User: What surface does this 63-residue minibinder cover on its target, a Streptomyces HEAT repeat domain-containing protein?

Target: MEYQKPELVTAEKAAVIFGSGQPREISETLIAASLNLQDREWVEKWLIHFTSHPDSDVRRAAALALGHLARLHRQVSREAVEAVRRLRDDQSLAGAAADALEDVEIFTREP

Starting binder: MLEYLLGGEDEEELKEAVRKILKNEELKNYYFRRFKQYYVYLKGMTEEEAEELFEEEIEEILS

In silico complex, binder last:
Amino acid sequence: MEYQKPELVTAEKAAVIFGSGQPREISETLIAASLNLQDREWVEKWLIHFTSHPDSDVRRAAALALGHLARLHRQVSREAVEAVRRLRDDQSLAGAAADALEDVEIFTREP
Amino acid sequence: MLEYLLGGEDEEELKEAVRKILKNEELKNYYFRRFKQYYVYLKGMTEEEAEELFEEEIEEILS
Repeated sequence: MEYQKPELVTAEKAAVIFGSGQPREISETLIAASLNLQDREWVEKWLIHFTSHPDSDVRRAAALALGHLARLHRQVSREAVEAVRRLRDDQSLAGAAADALEDVEIFTREP
Repeated sequence: MLEYLLGGEDEEELKEAVRKILKNEELKNYYFRRFKQYYVYLKGMTEEEAEELFEEEIEEILS
């Protein structure tokens, strides 16, 4: 039986990987952080940063992370939403961006 | 991955969430689409492999 859950990550380990990791490591770590770390704003700053990464899989991971944060925390910043919205210009990422933005609409509500 | 998408706190909440998606094809497709974003488009799995894994994860949760 193959088990493929995202790895458990600490903020300290994630920061090291974000600073010096390869694109695949960054992508996996951003997903794991969005699912497992409680500090939404900290994860948001990284995902925003990675929406401009030259590697498209890193940018895809940033879009996925936004959807996870919206679903789990019921709140995301406008800056994060705008960063992912811009990814729609890349046709290869448009589906991932649209899914994440749909999750923002579904799970976050203005007071 | 499916456990993370469903968000259940314990085994019984996860089983109930799975039962709901089995009764509602649109809801099942919502979760499957996000499952594919991770496994197909990020991890490089084929769509067929991802569908098989999705059904296996459903069965595992219900077991």

Reply: A mostly helical face, including hydrophobic Ile31, Leu35 and Leu64 and acidic Asp99, Glu102 and Asp103, plus the target's N-terminal loop. All structures and binding outcomes here are computed, with no affinity measurements behind them. Each round modifies the baseline, the best design so far.

User: Predict how p.Arg34Lys + p.Tyr39Leu + p.Leu53Tyr affects complex formation. Binder Arg34 salt-bridges those three acids, Tyr39 hydrogen-bonds target Gln4's backbone, and Leu53 has no regular partner.

Reply: Complex formation is predicted to be strongly disfavoured, with no reliable placement. Losing arginine's hydrogen-bonding reach may matter, but the changes are inseparable.

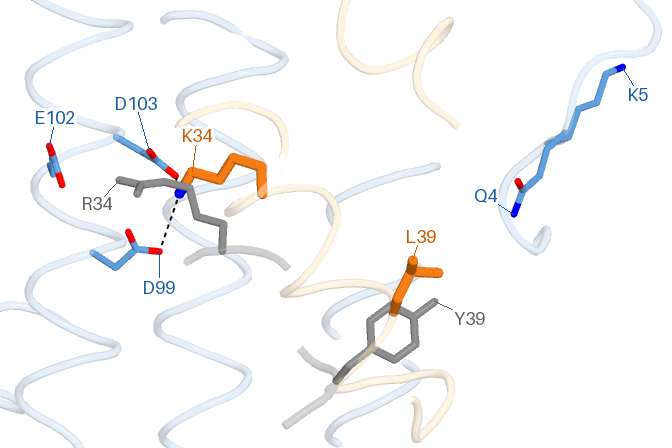
Changes p.Arg34Lys + p.Tyr39Leu near target Gln4 and Asp99, with old side chains gray, new ones orange and target residues blue. Each close-up shows one of several predicted models, with close polar atoms joined by dashes; a bond that most other predictions lack is treated as absent in the text.

User: Is p.Leu5Met + p.Tyr39Lys a gain, loss or neutral? Binder Leu5's backbone hydrogen-bonds target Arg71, and Tyr39 holds target Gln4.

Reply: A predicted loss. Met5 keeps its bond, but Lys39 finds no lasting partner and binder Arg34 loses its salt bridge to target Asp99, perhaps outweighing new contacts along the target's loop.

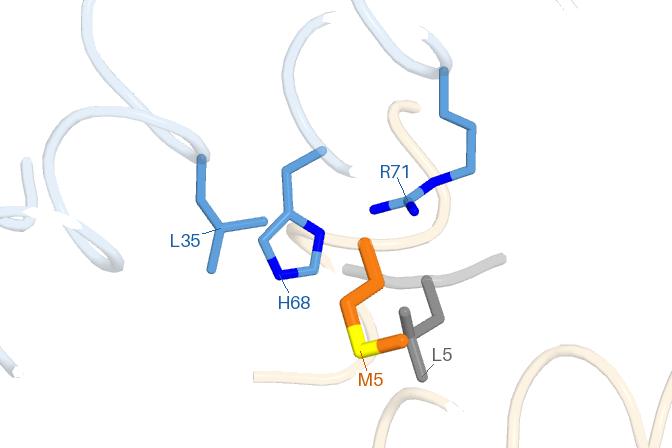
Change p.Leu5Met near target Leu35 and Arg71.

User: Would p.Tyr4Gln + p.Leu5Met + p.Tyr38Val be a step backward? Binder Tyr4 touches target Lys5, Pro6 and Leu35 and, like Leu5, bonds to Arg71; Tyr38 contacts target Glu28 and Ile31.

Reply: No, a predicted step forward, and the new baseline. Binder Gln4 hydrogen-bonds target Asn36 and Pro6's backbone, Met5 keeps its bond, and Val38 grazes target Ile31. Added polar bonds or reduced bulk could explain it.

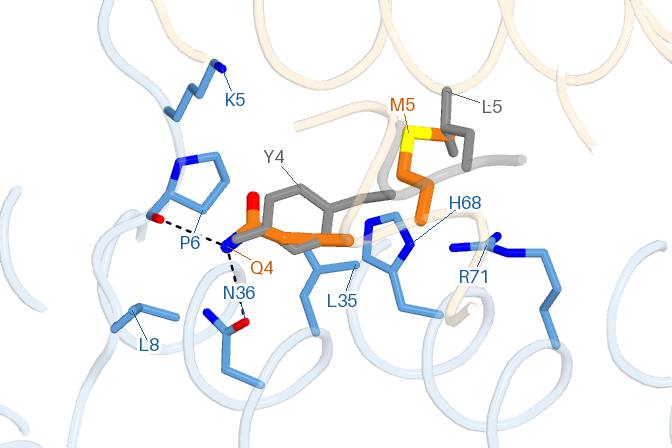
Changes p.Tyr4Gln + p.Leu5Met near target Pro6, Asn36 and Arg71.

User: Predict the outcome of p.Glu11Pro + p.Lys43Phe. Binder Glu11 lacks consistent contacts; Lys43 salt-bridges target Glu28.

Reply: Complex formation is predicted to be strongly favoured, so both join the baseline. Phe43 rests against target Tyr3, Arg24, Ser27 and Glu28, while Pro11 remains unengaged. Broad aromatic packing plausibly outweighs the salt bridge, though neither change is isolated.

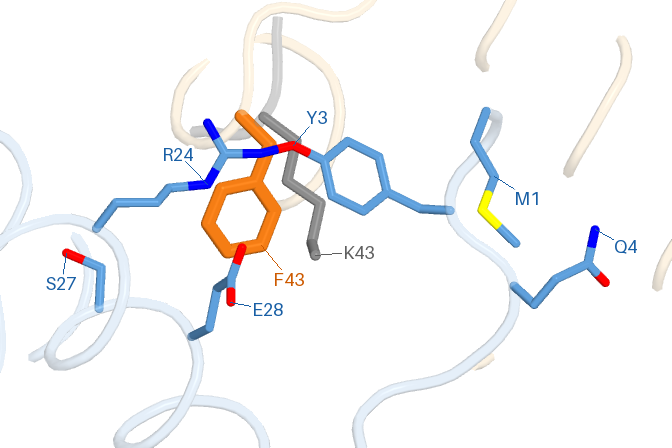
Change p.Lys43Phe near target Tyr3, Arg24 and Glu28.

User: Label p.Met5Tyr + p.Arg34Glu. Binder Met5 bonds to target Arg71; Arg34 engages the target's acidic patch.

Reply: A large predicted loss, without a dependable pose. Glutamate probably repels those acids.

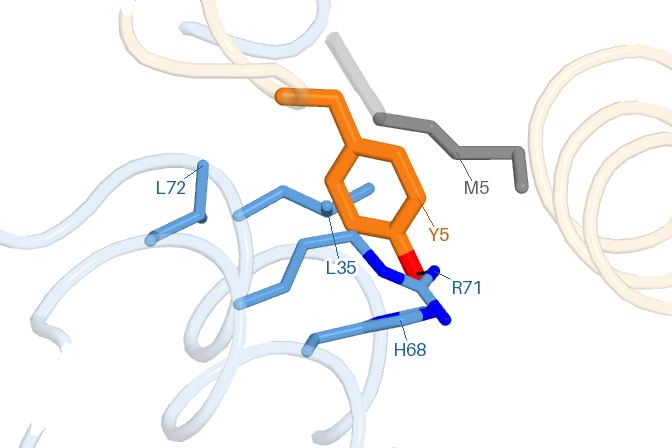
Change p.Met5Tyr near target His68 and Arg71.

User: Would p.Phe43Leu + p.Met45Glu set the binder back? Both original residues touch target Tyr3, with Phe43 also covering Arg24, Ser27 and Glu28.

Reply: Yes, predicted binding worsens. Leu43 retains only target Arg24 and Glu28, and Glu45 meets target Met1. Losing the Tyr3 packing may be the cost.

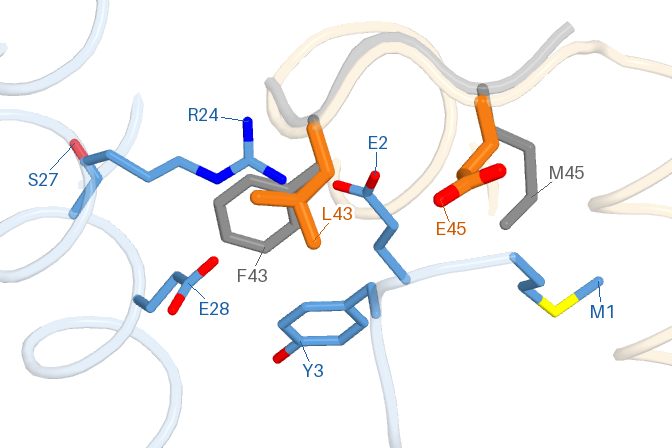
Changes p.Phe43Leu + p.Met45Glu near target Met1, Tyr3 and Arg24.

User: What is predicted for p.Tyr41Phe + p.Phe43Lys? Binder Tyr41 brushes target Asp57 and Arg60; Phe43 covers the patch around target Ser27.

Reply: Complex formation is predicted to be strongly disfavoured. Phe41 leans on target Arg60, and Lys43 regains target Glu28, apparently a poor exchange for the ring's packing.

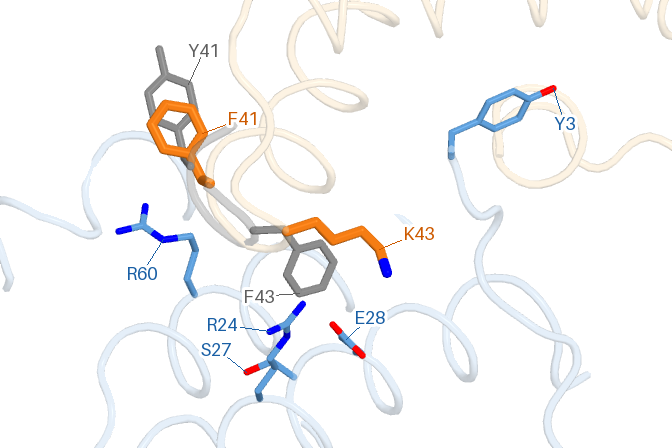
Changes p.Tyr41Phe + p.Phe43Lys near target Glu28 and Arg60.

User: Gain, loss or neutral for p.Gly7Arg + p.Leu42Ile? Binder Gly7 skims target Leu72; Leu42 nestles among target Ser27, Ile31, Asp57, Arg60, Ala61 and Leu64.

Reply: A large computed loss. Arg7 adds hydrogen bonds to the target's backbone, but Ile42 loses target Ile31, Asp57 and Arg60. Its branching may fit this pocket poorly.

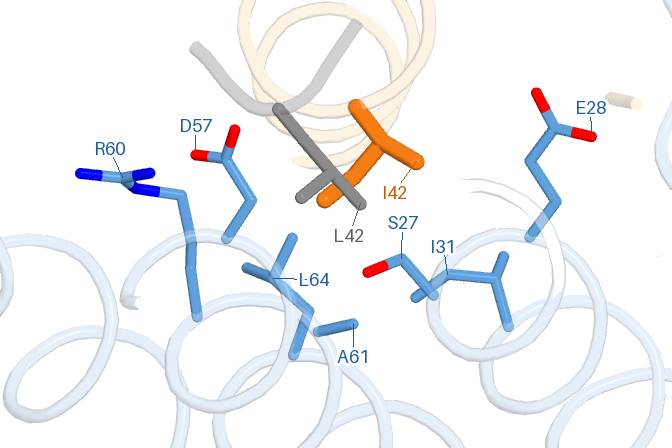
Change p.Leu42Ile near target Ile31, Arg60 and Leu64.

User: Is p.Gln37Ala + p.Leu42Asp a step backward? Binder Gln37 touches target Leu64 and Ala96 and hydrogen-bonds Asp99; Leu42 fills the pocket.

Reply: Yes, predicted binding worsens sharply, with no convincing arrangement. Burying a charge near target Asp57 is probably costly, and alanine cannot replace glutamine's bond.

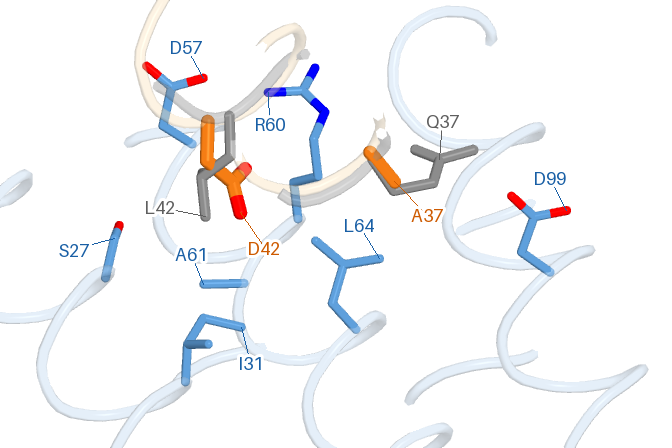
Changes p.Gln37Ala + p.Leu42Asp near target Asp57, Leu64 and Asp99.

User: Predict the effect of p.Glu3Asp + p.Met5Glu. Binder Glu3 salt-bridges target Lys5; Met5's backbone bonds to target Arg71.

Reply: The complex is predicted to be strongly disfavoured. Both interactions survive, but binder Leu42 and Phe43 lose some packing, and Arg34 sits close to target Arg71. Repulsion between those arginines may contribute.

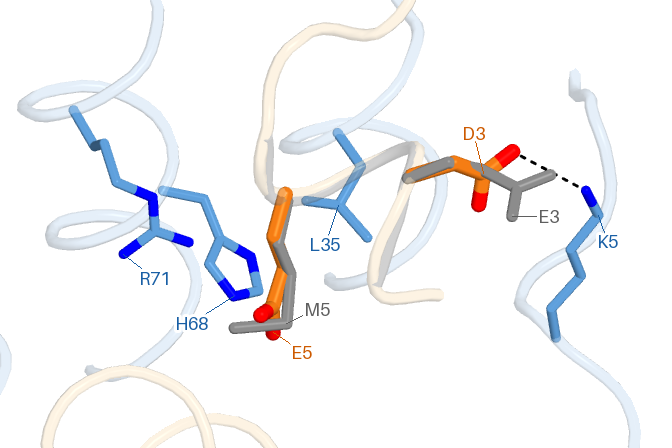
Changes p.Glu3Asp + p.Met5Glu near target Lys5 and Arg71.

User: Classify p.Gln4Ile + p.Val38Tyr + p.Leu42Trp. Binder Gln4 bonds to target Pro6 and Asn36; Val38 and the pocket-filling Leu42 both touch target Ile31.

Reply: A large predicted loss, with placement uncertain. Tryptophan may overfill the pocket, while isoleucine lacks glutamine's bonding amide.

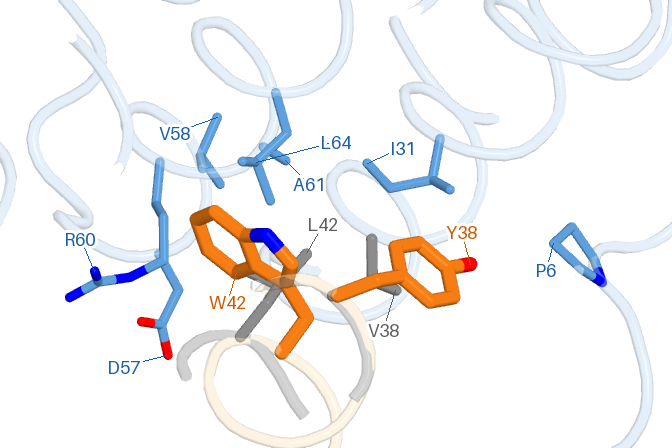
Changes p.Val38Tyr + p.Leu42Trp overlaid on the baseline pose near target Ile31 and Leu64.

User: Would p.Val38Phe + p.Phe43Asp + p.Glu57Ser lose ground? Binder Val38 meets target Ile31, Phe43 covers the patch including target Glu28, and Glu57 has no stable partner.

Reply: Yes, modelled binding is much worse, and no trustworthy complex emerges. Asp43 probably sacrifices packing and repels target Glu28.

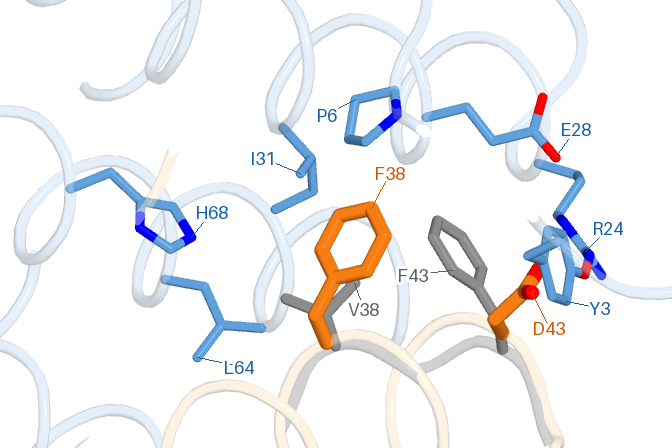
Changes p.Val38Phe + p.Phe43Asp overlaid on the baseline pose near target Glu28 and Ile31.

User: How does p.Arg34Lys + p.Leu42Ala affect the complex? The original residues occupy the target's acidic patch and pocket, respectively.

Reply: Its formation is predicted to be strongly disfavoured. Lys34 salt-bridges target Asp99 and Asp103, but Ala42 reaches only target Ile31. The binder shifts, and its Gln4 leaves target Pro6 and Leu35. Alanine may be too small an anchor.

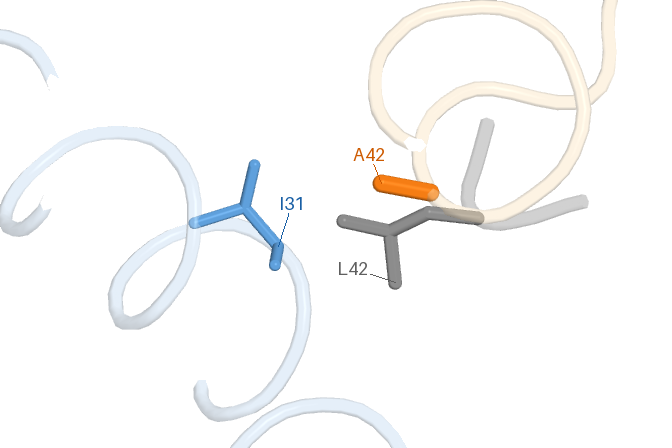
Change p.Leu42Ala near target Ile31, with the old binder overlaid on the new pose.

User: Label p.Gln4Tyr + p.Phe43Lys. Binder Gln4 bonds to target Pro6 and Asn36; Phe43 spans target Tyr3, Arg24, Ser27 and Glu28.

Reply: A large predicted loss. Tyr4 touches target Pro6 and Leu35 without those bonds, and Lys43 offers only its salt bridge to target Glu28. Both reversions may contribute.

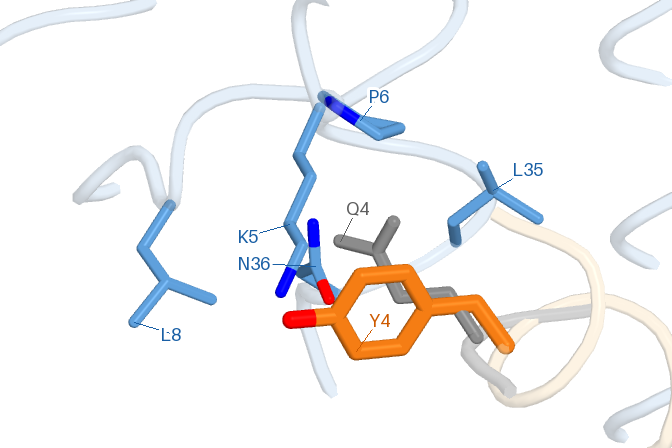
Change p.Gln4Tyr near target Pro6, Leu35 and Asn36.

User: Would p.Leu42Ile + p.Glu56Lys be a step backward? Binder Leu42 sits in the pocket; Glu56 makes no persistent contact.

Reply: Yes, expected binding worsens. Lys56 stays unengaged, Ile42 trades target Asp57 for Glu28, and binder Phe43 loses target Ser27. This again suggests that shape matters alongside hydrophobicity.

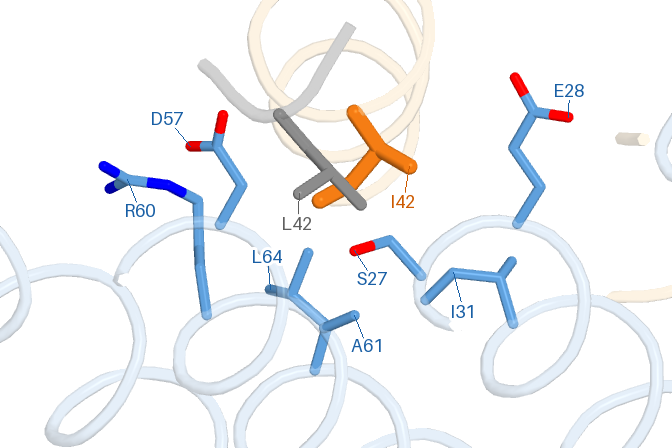
Change p.Leu42Ile near target Ser27, Glu28 and Asp57.

User: Predict the outcome of p.Gly7Asp + p.Tyr30Met. Binder Gly7 grazes target Leu72; Tyr30 lies against target Phe107 and hydrogen-bonds Asp103.

Reply: Complex formation is predicted to be strongly disfavoured. Asp7 still grazes Leu72, while Met30 keeps Phe107 but loses Asp103. The missing hydroxyl, or lost glycine flexibility, could be responsible.

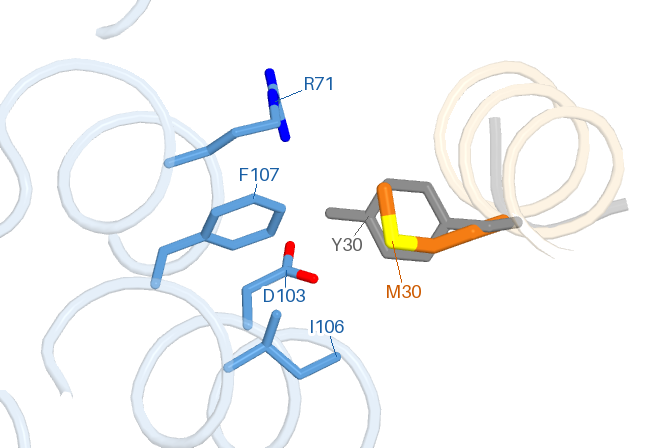
Change p.Tyr30Met near target Asp103 and Phe107.

User: Gain, loss or neutral for p.Gln4Phe + p.Tyr41Phe? Binder Gln4 bonds to target Pro6 and Asn36; Tyr41 brushes target Asp57 and Arg60.

Reply: A predicted loss. Phe41 skims target Arg60, and Phe4 contacts target Pro6, Leu35 and Asn36 without hydrogen bonds, suggesting that packing alone serves less well there.

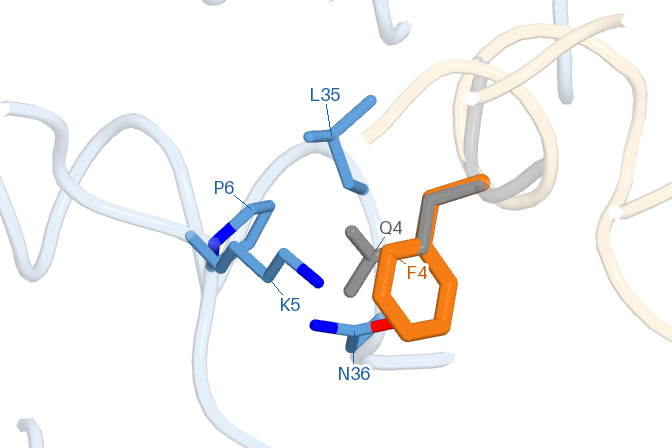
Change p.Gln4Phe near target Pro6 and Asn36.

User: Is p.Leu6Gln + p.Arg33Tyr + p.Leu42Tyr a step backward? Binder Leu6 lightly touches target Leu72, Arg33 salt-bridges target Asp99, and Leu42 occupies the pocket.

Reply: Yes, predicted binding falls steeply, leaving no credible pose. Pocket crowding and the lost positive charge are plausible causes.

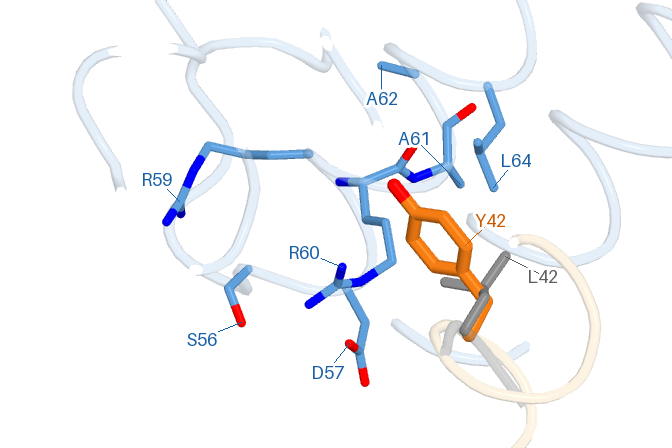
Change p.Leu42Tyr overlaid on the baseline pose near target Asp57, Arg60 and Ala61.

User: Predict the effect of p.Tyr39Lys + p.Tyr41His. Binder Tyr39 now rests on target Tyr3; Tyr41 brushes target Asp57 and Arg60.

Reply: Complex formation is predicted to be favoured, and both join the baseline. Lys39 hydrogen-bonds target Gln4's backbone, while His41 grazes target Arg60. That bond may help, but Lys39 lacks it in the earlier losing round, so the altered surroundings or His41 may be decisive.

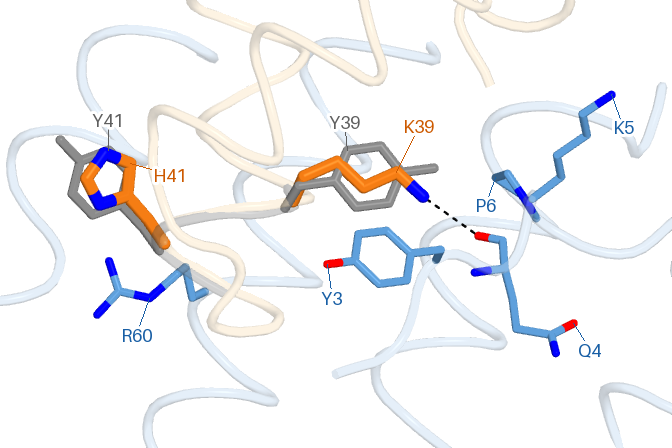
Changes p.Tyr39Lys + p.Tyr41His near target Tyr3, Gln4 and Arg60.

User: Which design is best overall?

Reply: The one carrying p.Tyr4Gln + p.Leu5Met + p.Glu11Pro + p.Tyr38Val + p.Tyr39Lys + p.Tyr41His + p.Lys43Phe. It has a confidently modelled interface and is predicted to bind far better than the start.

Final binder: MLEQMLGGEDPEELKEAVRKILKNEELKNYYFRRFKQVKVHLFGMTEEEAEELFEEEIEEILS

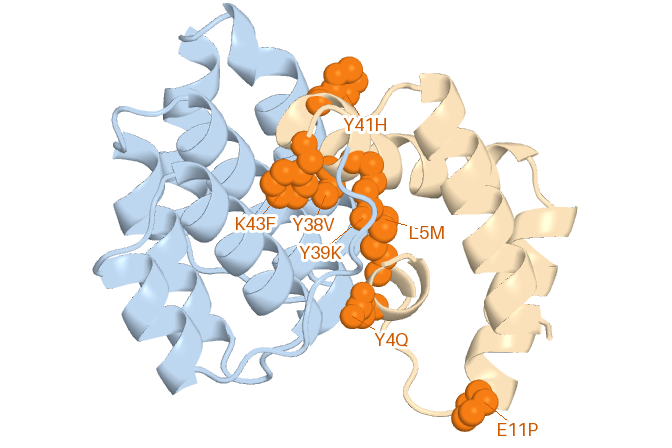
The final complex, with target pale blue, binder pale orange and side chains differing from the start as orange spheres.

User: What does this target want from a binder?

Reply: The predictions favour an interface carried by the binder's third helix, though the grouped changes leave individual roles inferred. Leucine at 42 fits the pocket around target Ile31 and Leu64, flanked by compact valine at 38 and an aromatic ring at 43 over target Arg24, Ser27 and Glu28. The target's acidic patch suits arginines at binder 33 and 34 and hydrogen-bond donors at 30 and 37. Binder Gln4 and Lys39 bond to the target's N-terminal backbone.

The predictions argue against smaller, aromatic, charged or beta-branched residues at binder 42, removing the ring at 43, hydrophobic replacements at 4, and acids at 5 or 34.